# A minibinder against a bacterial DUF488 protein

A tyrosine stands out on one helix of this target, a bacterial DUF488 domain-containing protein. Around it lie hydrophobic residues and lysines, with a stretch of loops beyond. The starting binder, 76 residues long, laid helices 1 and 3 and its C-terminal tail across this surface. All structures and binding changes described here are a model's predictions, not experimental observations.

Target: MKLFTIGFSGKSAEEFFNLLTRNNIQKVIDIRLNNKSQLAGFTNIKHFPYFLKLHGIKYEHNKLFFPTEELLKNYKNKKITWEEYENIFLNLLKERKIEDKININDFENAVLLCSEKTADKCHRRLSAEYLKKFFNIEIIHL

Starting binder: NIMEDVEELREIMMDIISDFAEAGLYKEAEELAGMKEEIMRELKENPSAIIKAHFEFMDAVAELEREAGIDEEEFQ

The two are predicted to dock like this:
């Protein structure tokens, strides 16, 4: 089973939506703690489900994959390194027992969404790698 | 249906234009309003252009926000 991830930072609306449609994405699973802003960006929750609907794509905001407010704050304020963030976030997924709370078939033709330009320092990669430990998954970072 | 999608896009564009005006970004709001009028004229004749239209509008919004120094950090 293919599991996709994507970030929107640095992409035009055309680039972003074309990546989704070219890969036959049917659902965006938004794993951002904060999906709303004063910015009028195309991923702002005020408008994002509508734009996805124009492309035949469903929207879900899935709290099982959120960082905590404290974890995100400590990383953004440089109180912890990426390696510390990574360990804390993976333990958070383990403590939540997310593998027992999801139906992996719901992730077929879906994409994990967060903001970062690349996946290397983003919880979308950590989430996908965690799921791969329990399910037969090929990870594709868009 | 496509005409409902066109009307909803109109509402979204108006909401965004209003947000710019409320932030004191009046020149930007006026520029987006002119773009909205042009988009709506095109969609009356060719509703299937709605995909291209929303790309163009949202890319213009992103550029104007960037020029105003608005930061994307809050999206996590």
């Amino acid at each position: 089973m293919k599991l996709f991830t994507i970030g929107f930072s640095g992409k035009s609306a055309e680039e972003f939506f074309n990546l989704l449609t070219r890969n036959n994405i049917q659902k965006v699973i938004d794993i951002r703690l904060n999906n709303k802003s004063q910015l009028a960006g195309f991923t702002n929750i005020k408008h994002f489900p509508y734009f996805l609907k124009l492309h035949g794509i469903k929207y879900e905001h899935n709290k099982l994959f959120f960082p905590t407010e404290e974890l995100l704050k400590n990383y953004k304020n440089k109180k912890i390194t990426w390696e510390e963030y990574e360990n804390i976030f993976l333990n958070l997924l383990k403590e939540r027992k997310i593998e027992d709370k999801i139906n992996i078939n719901d992730f077929e033709n879906a994409v994990l969404l967060c903001s970062e330009k690349t996946a290397d320092k983003c919880h979308r990669r950590l989430s996908a790698e965690y799921l791969k430990k329990f399910f037969n998954i090929e990870i594709i970072h868009l | 249906n496509i005409m409902e999608d066109v009307e909803e896009l109109r509402e979204i564009m108006m909401d965004i234009i209003s947000d710019f005006a409320e932030a004191g970004l009046y020149k930007e709001a006026e520029e987006l309003a002119g773009m909205k009028e042009e988009i709506m004229r095109e969609l009356k004749e060719n509703p299937s252009a709605i995909i291209k239209a929303h790309f163009e509008f949202m890319d213009a919004v992103a550029e104007l926000e960037r020029e105003a120094g608005i930061d994307e950090e809050e999206f996590q």

Each variant was compared with the reference, the best design up to that point, initially the starting binder. Mutations are always in the binder.

## 1. L9->S + E65->D

Binder L9, in helix 1, rested against target Y50. E65, in helix 3, lay on target L39 and A40 and hydrogen-bonded to the A40 backbone. The pair was strongly disfavored by the calculation.

S9 kept a backbone hydrogen bond to Y50 but no longer covered its ring, D65 only grazed target Q38 and G41, and the binder shifted. Shortening side chains on both helices probably removed too much support.

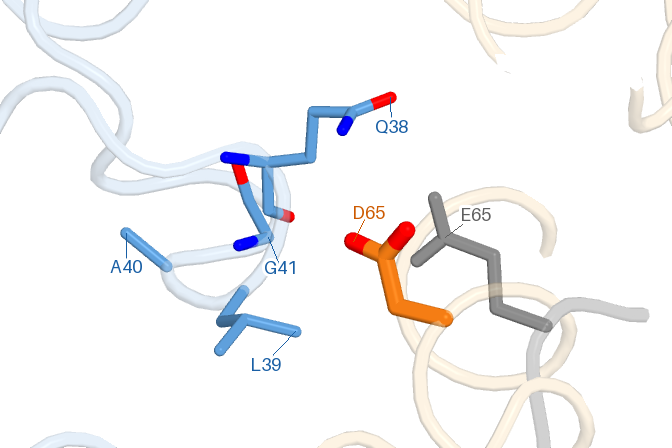
E65->D near target Q38, L39, A40 and G41, with the old side chain gray, the new one orange and target residues blue. Only one of the repeated predictions is pictured each time, with dashes for its possible hydrogen bonds; the text goes by what most predictions agree on, which may be fewer bonds.

## 2. I12->E + D59->N + E65->Y

In helix 1, I12 sat against target H47 and Y50. In helix 3, D59 touched target S12 and hydrogen-bonded to the A13 backbone, while E65 met the L39–A40 loop. Predicted affinity decreased sharply.

The binder could not be placed reliably, so its new contacts are unknown. A charge between the rings of H47 and Y50 is one plausible cost.

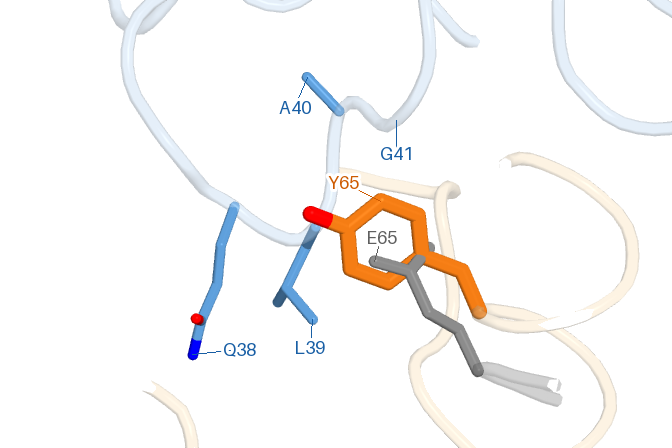
E65->Y with target Q38, L39, A40 and G41.

## 3. D5->F + F55->Y + M58->F

D5, in helix 1, formed a salt bridge with target K53. In helix 3, F55 lay against target A13, E14, F17 and H55, and M58 against G41, F42 and F51. These mutations were predicted to impair binding severely.

F5 traded the salt bridge for packing, binder Y55 added a hydrogen bond to target H55, and F58 reached target H47. Meanwhile binder D15 lost its bonds to target K46 and H47. The added bulk may have kept helix 1 from seating well.

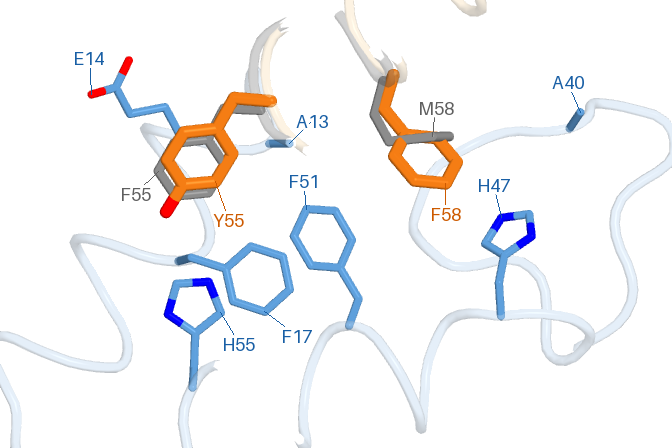
F55->Y and M58->F among target A13, F17, H47, F51 and H55.

## 4. I51->M + E74->S

Binder I51, in helix 3, touched target L54 and H55, while E74 in the tail only brushed the loop around target S37. The calculation disfavored this variant by a wide margin.

M51 kept the same partners and S74 made little contact. Binder I50 slipped off target L54, and binder H54 off target F17, but these changes do not clearly explain so large a loss.

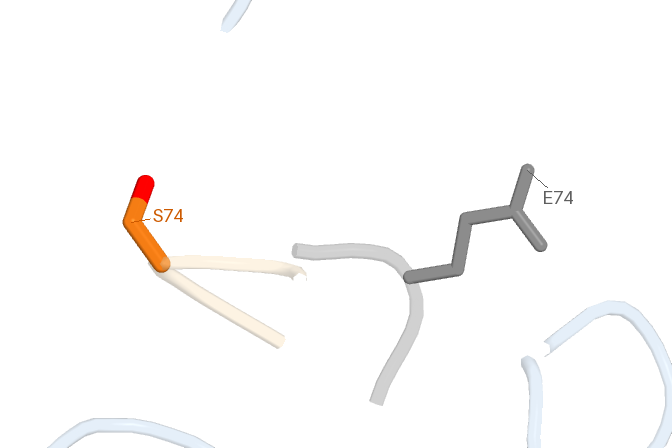
E74->S, with the old binder laid onto the new pose and no target residue close enough to draw.

## 5. I51->R + F55->Y + Q76->E

Binder I51 and F55 flanked target H55, and the terminal Q76 touched target L72. A large decrease in predicted affinity followed.

R51 hydrogen-bonded to the backbone of target L54 instead of packing on that residue, and Y55 again bonded to target H55. E76 gained a salt bridge with target R32, while binder F75 lost target F8 and N35. The new polar bonds apparently could not repay the disturbed packing.

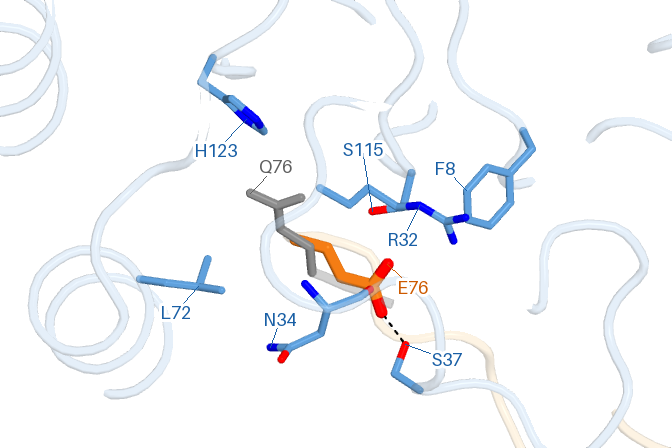
Q76->E with target R32, N34, S37, L72 and S115.

## 6. F55->T + F75->L

Binder F55 covered the patch around target F17. F75, in the tail, nestled among target F8, R32, N35, K36, S37, L39 and N44. Replacing both was predicted to impair binding.

T55 reached only target A13 and E14, and L75 only F8 and A40. Each smaller side chain left surface uncovered without adding a bond of its own, the likely cost.

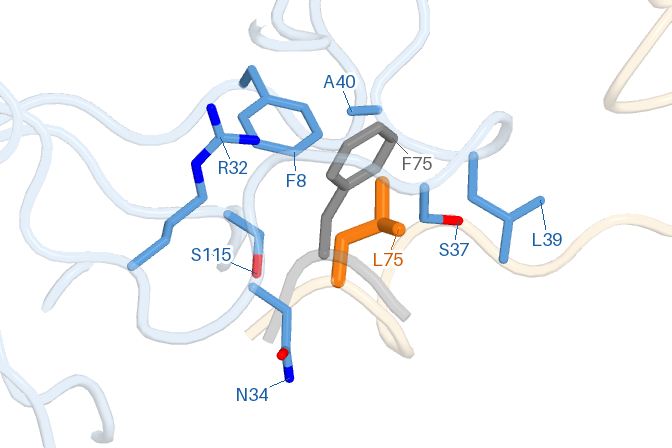
F75->L with target F8, R32, S37, L39 and A40.

## 7. L9->A + E73->P

Binder L9 leaned on target Y50, whereas E73 in the tail scarcely reached target K76. Predicted affinity decreased.

Like serine before it, A9 kept only the backbone hydrogen bond, suggesting that Y50 needs a larger hydrophobic partner. P73 settled against target F8, Q38 and S115, but binder F75 lost F8, N35 and K36, so the tail may merely have exchanged contacts.

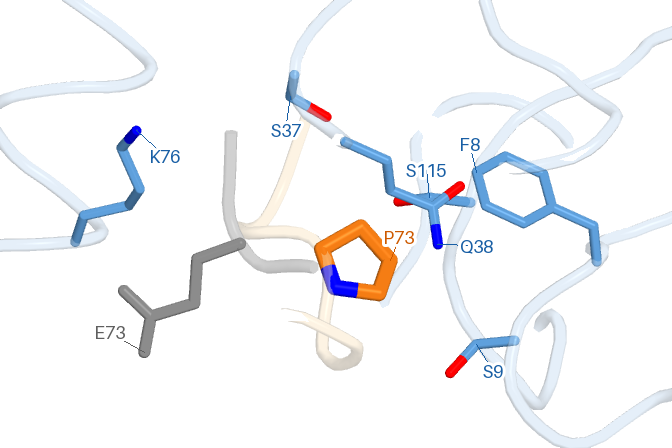
E73->P with target F8, S9, Q38, K76 and S115.

## 8. I50->M + E74->H

Binder I50, in helix 3, rested on target L54, and E74 hovered near target N34, S37 and Q38. The variant was heavily disfavored by the calculation.

M50 still touched L54, and H74 remained peripheral. Binder D5 lost its salt bridge with target K53, but the contacts leave the size of the drop largely unexplained.

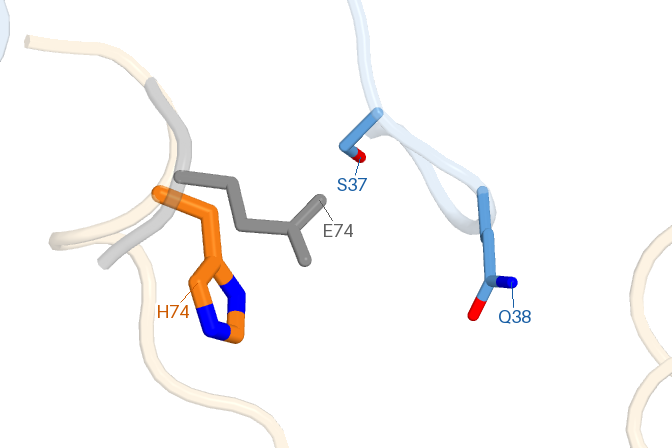
E74->H near target S37 and Q38.

## 9. E65->R + E72->D + F75->D

Binder E65 bonded to the backbone of target A40, E72 in the tail skimmed target F8, S9 and L39, and F75 occupied the loops beside target R32. Together these mutations were predicted to improve binding, and the variant became the reference.

D75 formed a salt bridge with R32 and hydrogen bonds to target K36, S37 and S115. R65 bonded to the L39 backbone, and D72 touched S9. A carboxylate suits a pocket lined by an arginine and backbone amides, making D75 an attractive explanation, though it was never tested alone.

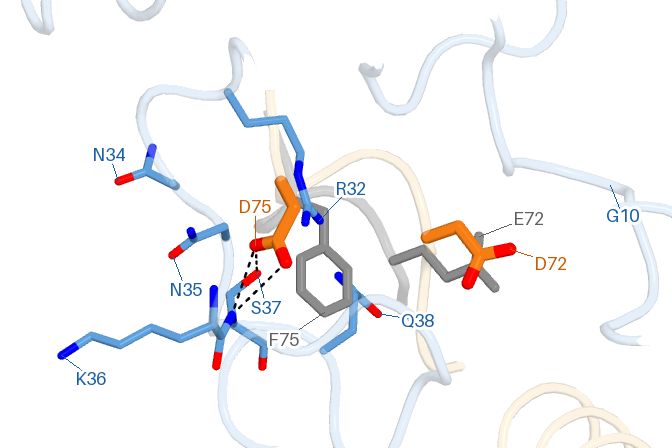
F75->D and E72->D with target R32, N34, N35, K36, S37 and Q38.

## 10. E8->Q + H54->M

Binder E8, in helix 1, touched target Y50 and paired with K53. Binder H54, in helix 3, lay against target F17, F51 and L54 and hydrogen-bonded to H55. Predicted affinity was essentially unchanged, and the reference stayed.

Q8 kept Y50, and M54 kept F17 and F51. Both the salt bridge and the hydrogen bond disappeared, suggesting that neither was essential.

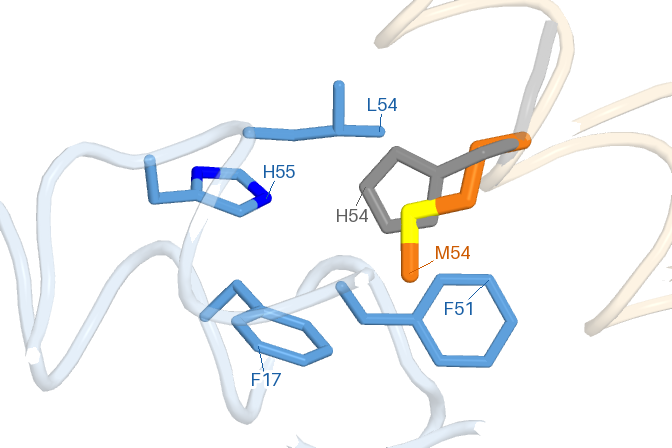
H54->M with target F17, F51, L54 and H55.

## 11. D19->G + F55->A + D71->L

D19, in helix 1, formed a salt bridge with target K46. Binder F55 covered target F17, and D71 in the tail was only marginally near target Q38. The calculation disfavored the combination.

G19 lost the salt bridge, A55 lost target F17 and H55, and L71 found no lasting partner. Either loss could matter, and glycine may also have weakened the helix.

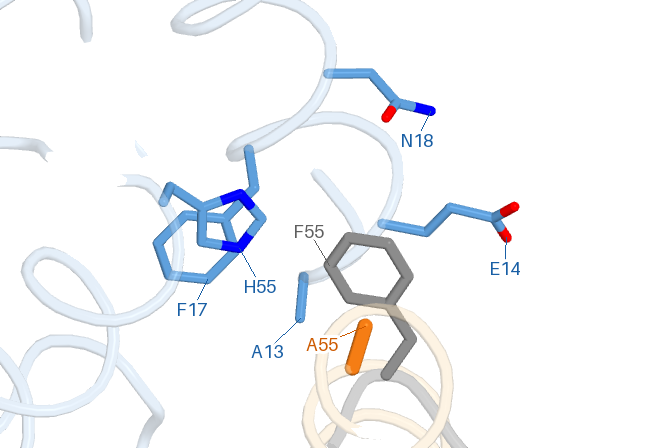
F55->A with target A13, E14, F17, N18 and H55.

## 12. H54->F + A60->K + R65->E

All three sat in helix 3: H54 bonded to target H55, A60 had no stable contact, and R65 met target L39 and G41. Binding was predicted to be greatly impaired.

F54 kept the packing without the hydrogen bond, K60 stayed out of contact, and E65 bonded to the target backbone at L39 and A40. Binder D59 and D75 each lost a hydrogen bond to the target backbone. Since methionine had been tolerated at binder position 54, a larger, rigid ring may have nudged the helix.

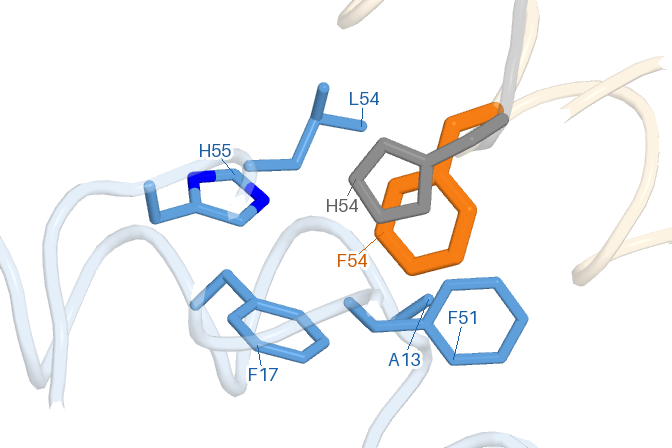
H54->F with target A13, F17, F51, L54 and H55.

## 13. F55->K + M58->Y + Q76->N

Binder F55 and M58 covered the target's F17, F42 and F51 cluster. Q76 made backbone hydrogen bonds with target L33 and N34 and touched L72, K76 and E116. Predicted affinity fell steeply.

K55 left target F17 and A13, Y58 hydrogen-bonded to target H47, and N76 exchanged its contacts for bonds to target S115 and E116. Polar groups probably suited the aromatic cluster poorly.

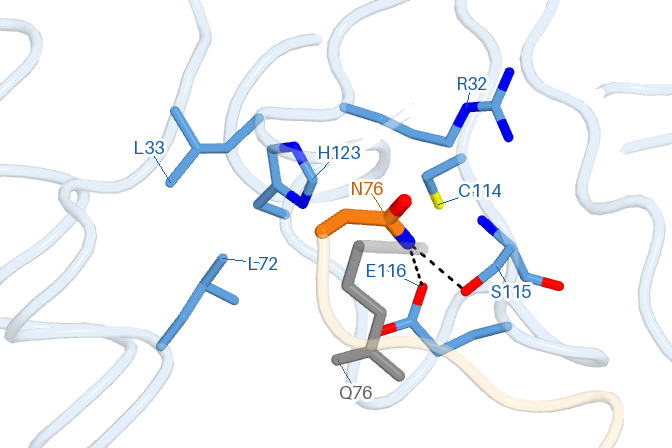
Q76->N with target R32, L33, L72, S115 and E116.

## 14. H54->F + D71->H

Binder H54 sat between target F17, F51, L54 and H55, while D71 lay at the fringe near target Q38. This pair was disfavored by the calculation.

F54 touched target A13, F17 and F51, and H71 made no persistent contact. Binder D59 again lost its bond to the A13 backbone. That recurrence supports the inference that phenylalanine fits awkwardly here, though it does not isolate the effect.

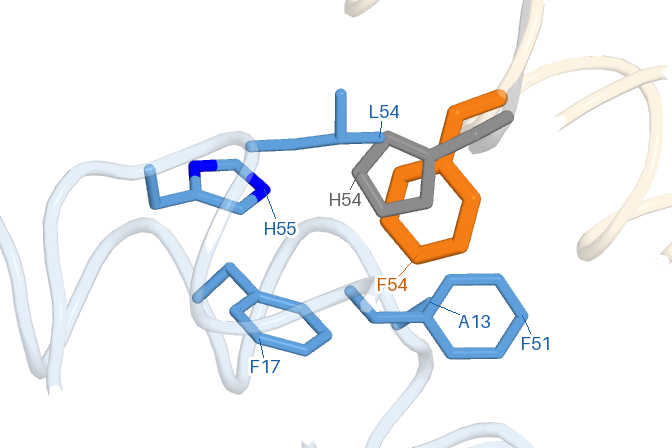
H54->F beside target A13, F17, F51, L54 and H55.

## 15. F20->L + I50->Q + E74->Q

F20, in helix 1, touched target A40, binder I50 rested on target L54, and E74 remained near target S37 and Q38. The calculation predicted a large decrease in affinity.

L20 reached target L39 and A40, and the Q74 backbone bonded to target K76. Q50 abandoned L54 to bond with target Y50, while binder L9 lost its own bond to that tyrosine and E8 lost K53. The glutamine may have competed with helix 1 for Y50.

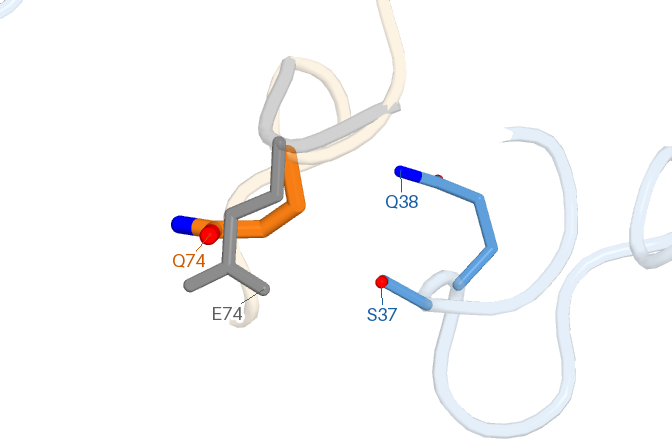
E74->Q near target S37 and Q38.

## 16. D59->L + R65->S + E74->N

Binder D59 bonded to the backbone of target A13 but sat near the like-charged E14. R65 bonded to the backbone of target L39, and E74 made little contact. Predicted affinity held roughly steady, and the reference was kept.

All three new side chains barely met the target. Relief of repulsion from E14 may have offset the lost bonds. The result also suggests that neither R65 nor the charge of E74 was indispensable.

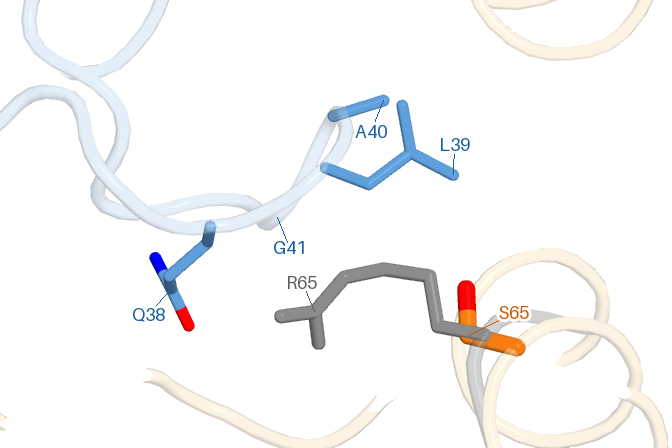
R65->S with target Q38, L39, A40 and G41.

## 17. E8->Q + A62->V

Binder E8 touched target Y50 and paired with K53, while A62 in helix 3 had no stable partner. The calculation favored this variant, and it became the reference.

Q8 again kept Y50 without the salt bridge. V62 reached target F42, and binder A23 now touched target L39. Because E8->Q had appeared in a neutral variant, valine filling space beside F42 is the likelier source of the gain, although it was not tested alone.

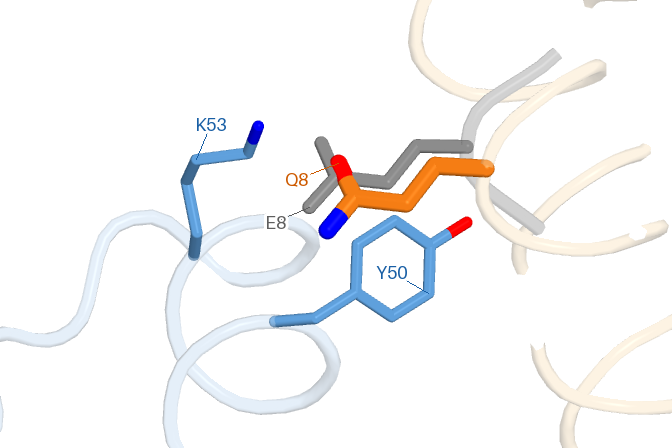
E8->Q with target Y50 and K53.

## The final design

Variant 17 was the best overall, with a confidently modelled interface and much higher predicted affinity than the start. It carried E8->Q + A62->V + E65->R + E72->D + F75->D.

Final binder: NIMEDVEQLREIMMDIISDFAEAGLYKEAEELAGMKEEIMRELKENPSAIIKAHFEFMDAVVELRREAGIDDEEDQ

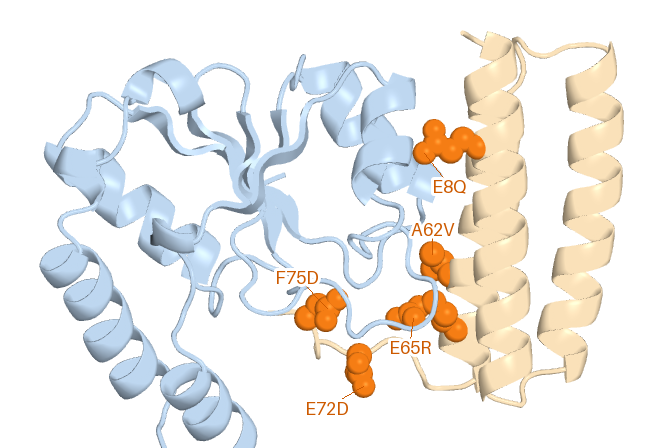
The final complex, with the target pale blue, the binder pale orange and side chains that differ from the start as orange spheres.

## What this target wants

The predictions favor a hydrophobic center with polar anchors around it, though every variant combined mutations, so single-position preferences remain inferences. In helix 1, the favored designs kept L9 and I12 against target Y50 and H47, with aspartates at 5, 15 and 19 facing target K53 and K46. In helix 3, they kept isoleucines at 50 and 51 on target L54, F55 on target F17, and flexible M58 between target F42 and F51. Position 54 accepted histidine or methionine, and a small hydrophobic valine at 62 appeared to complete the packing on F42. In the tail, the predictions favor an aspartate at 75, paired with target R32 and hydrogen-bonded to the adjoining loop. Binder positions 8, 59 and 65 appeared more forgiving.

The calculation disfavored variants that shrank binder L9, replaced F55, placed phenylalanine at 54 or an aromatic ring at 58, or put polar side chains at 12, 50 or 51. Extra hydrogen bonds did not rescue predicted binding where that central packing was disturbed.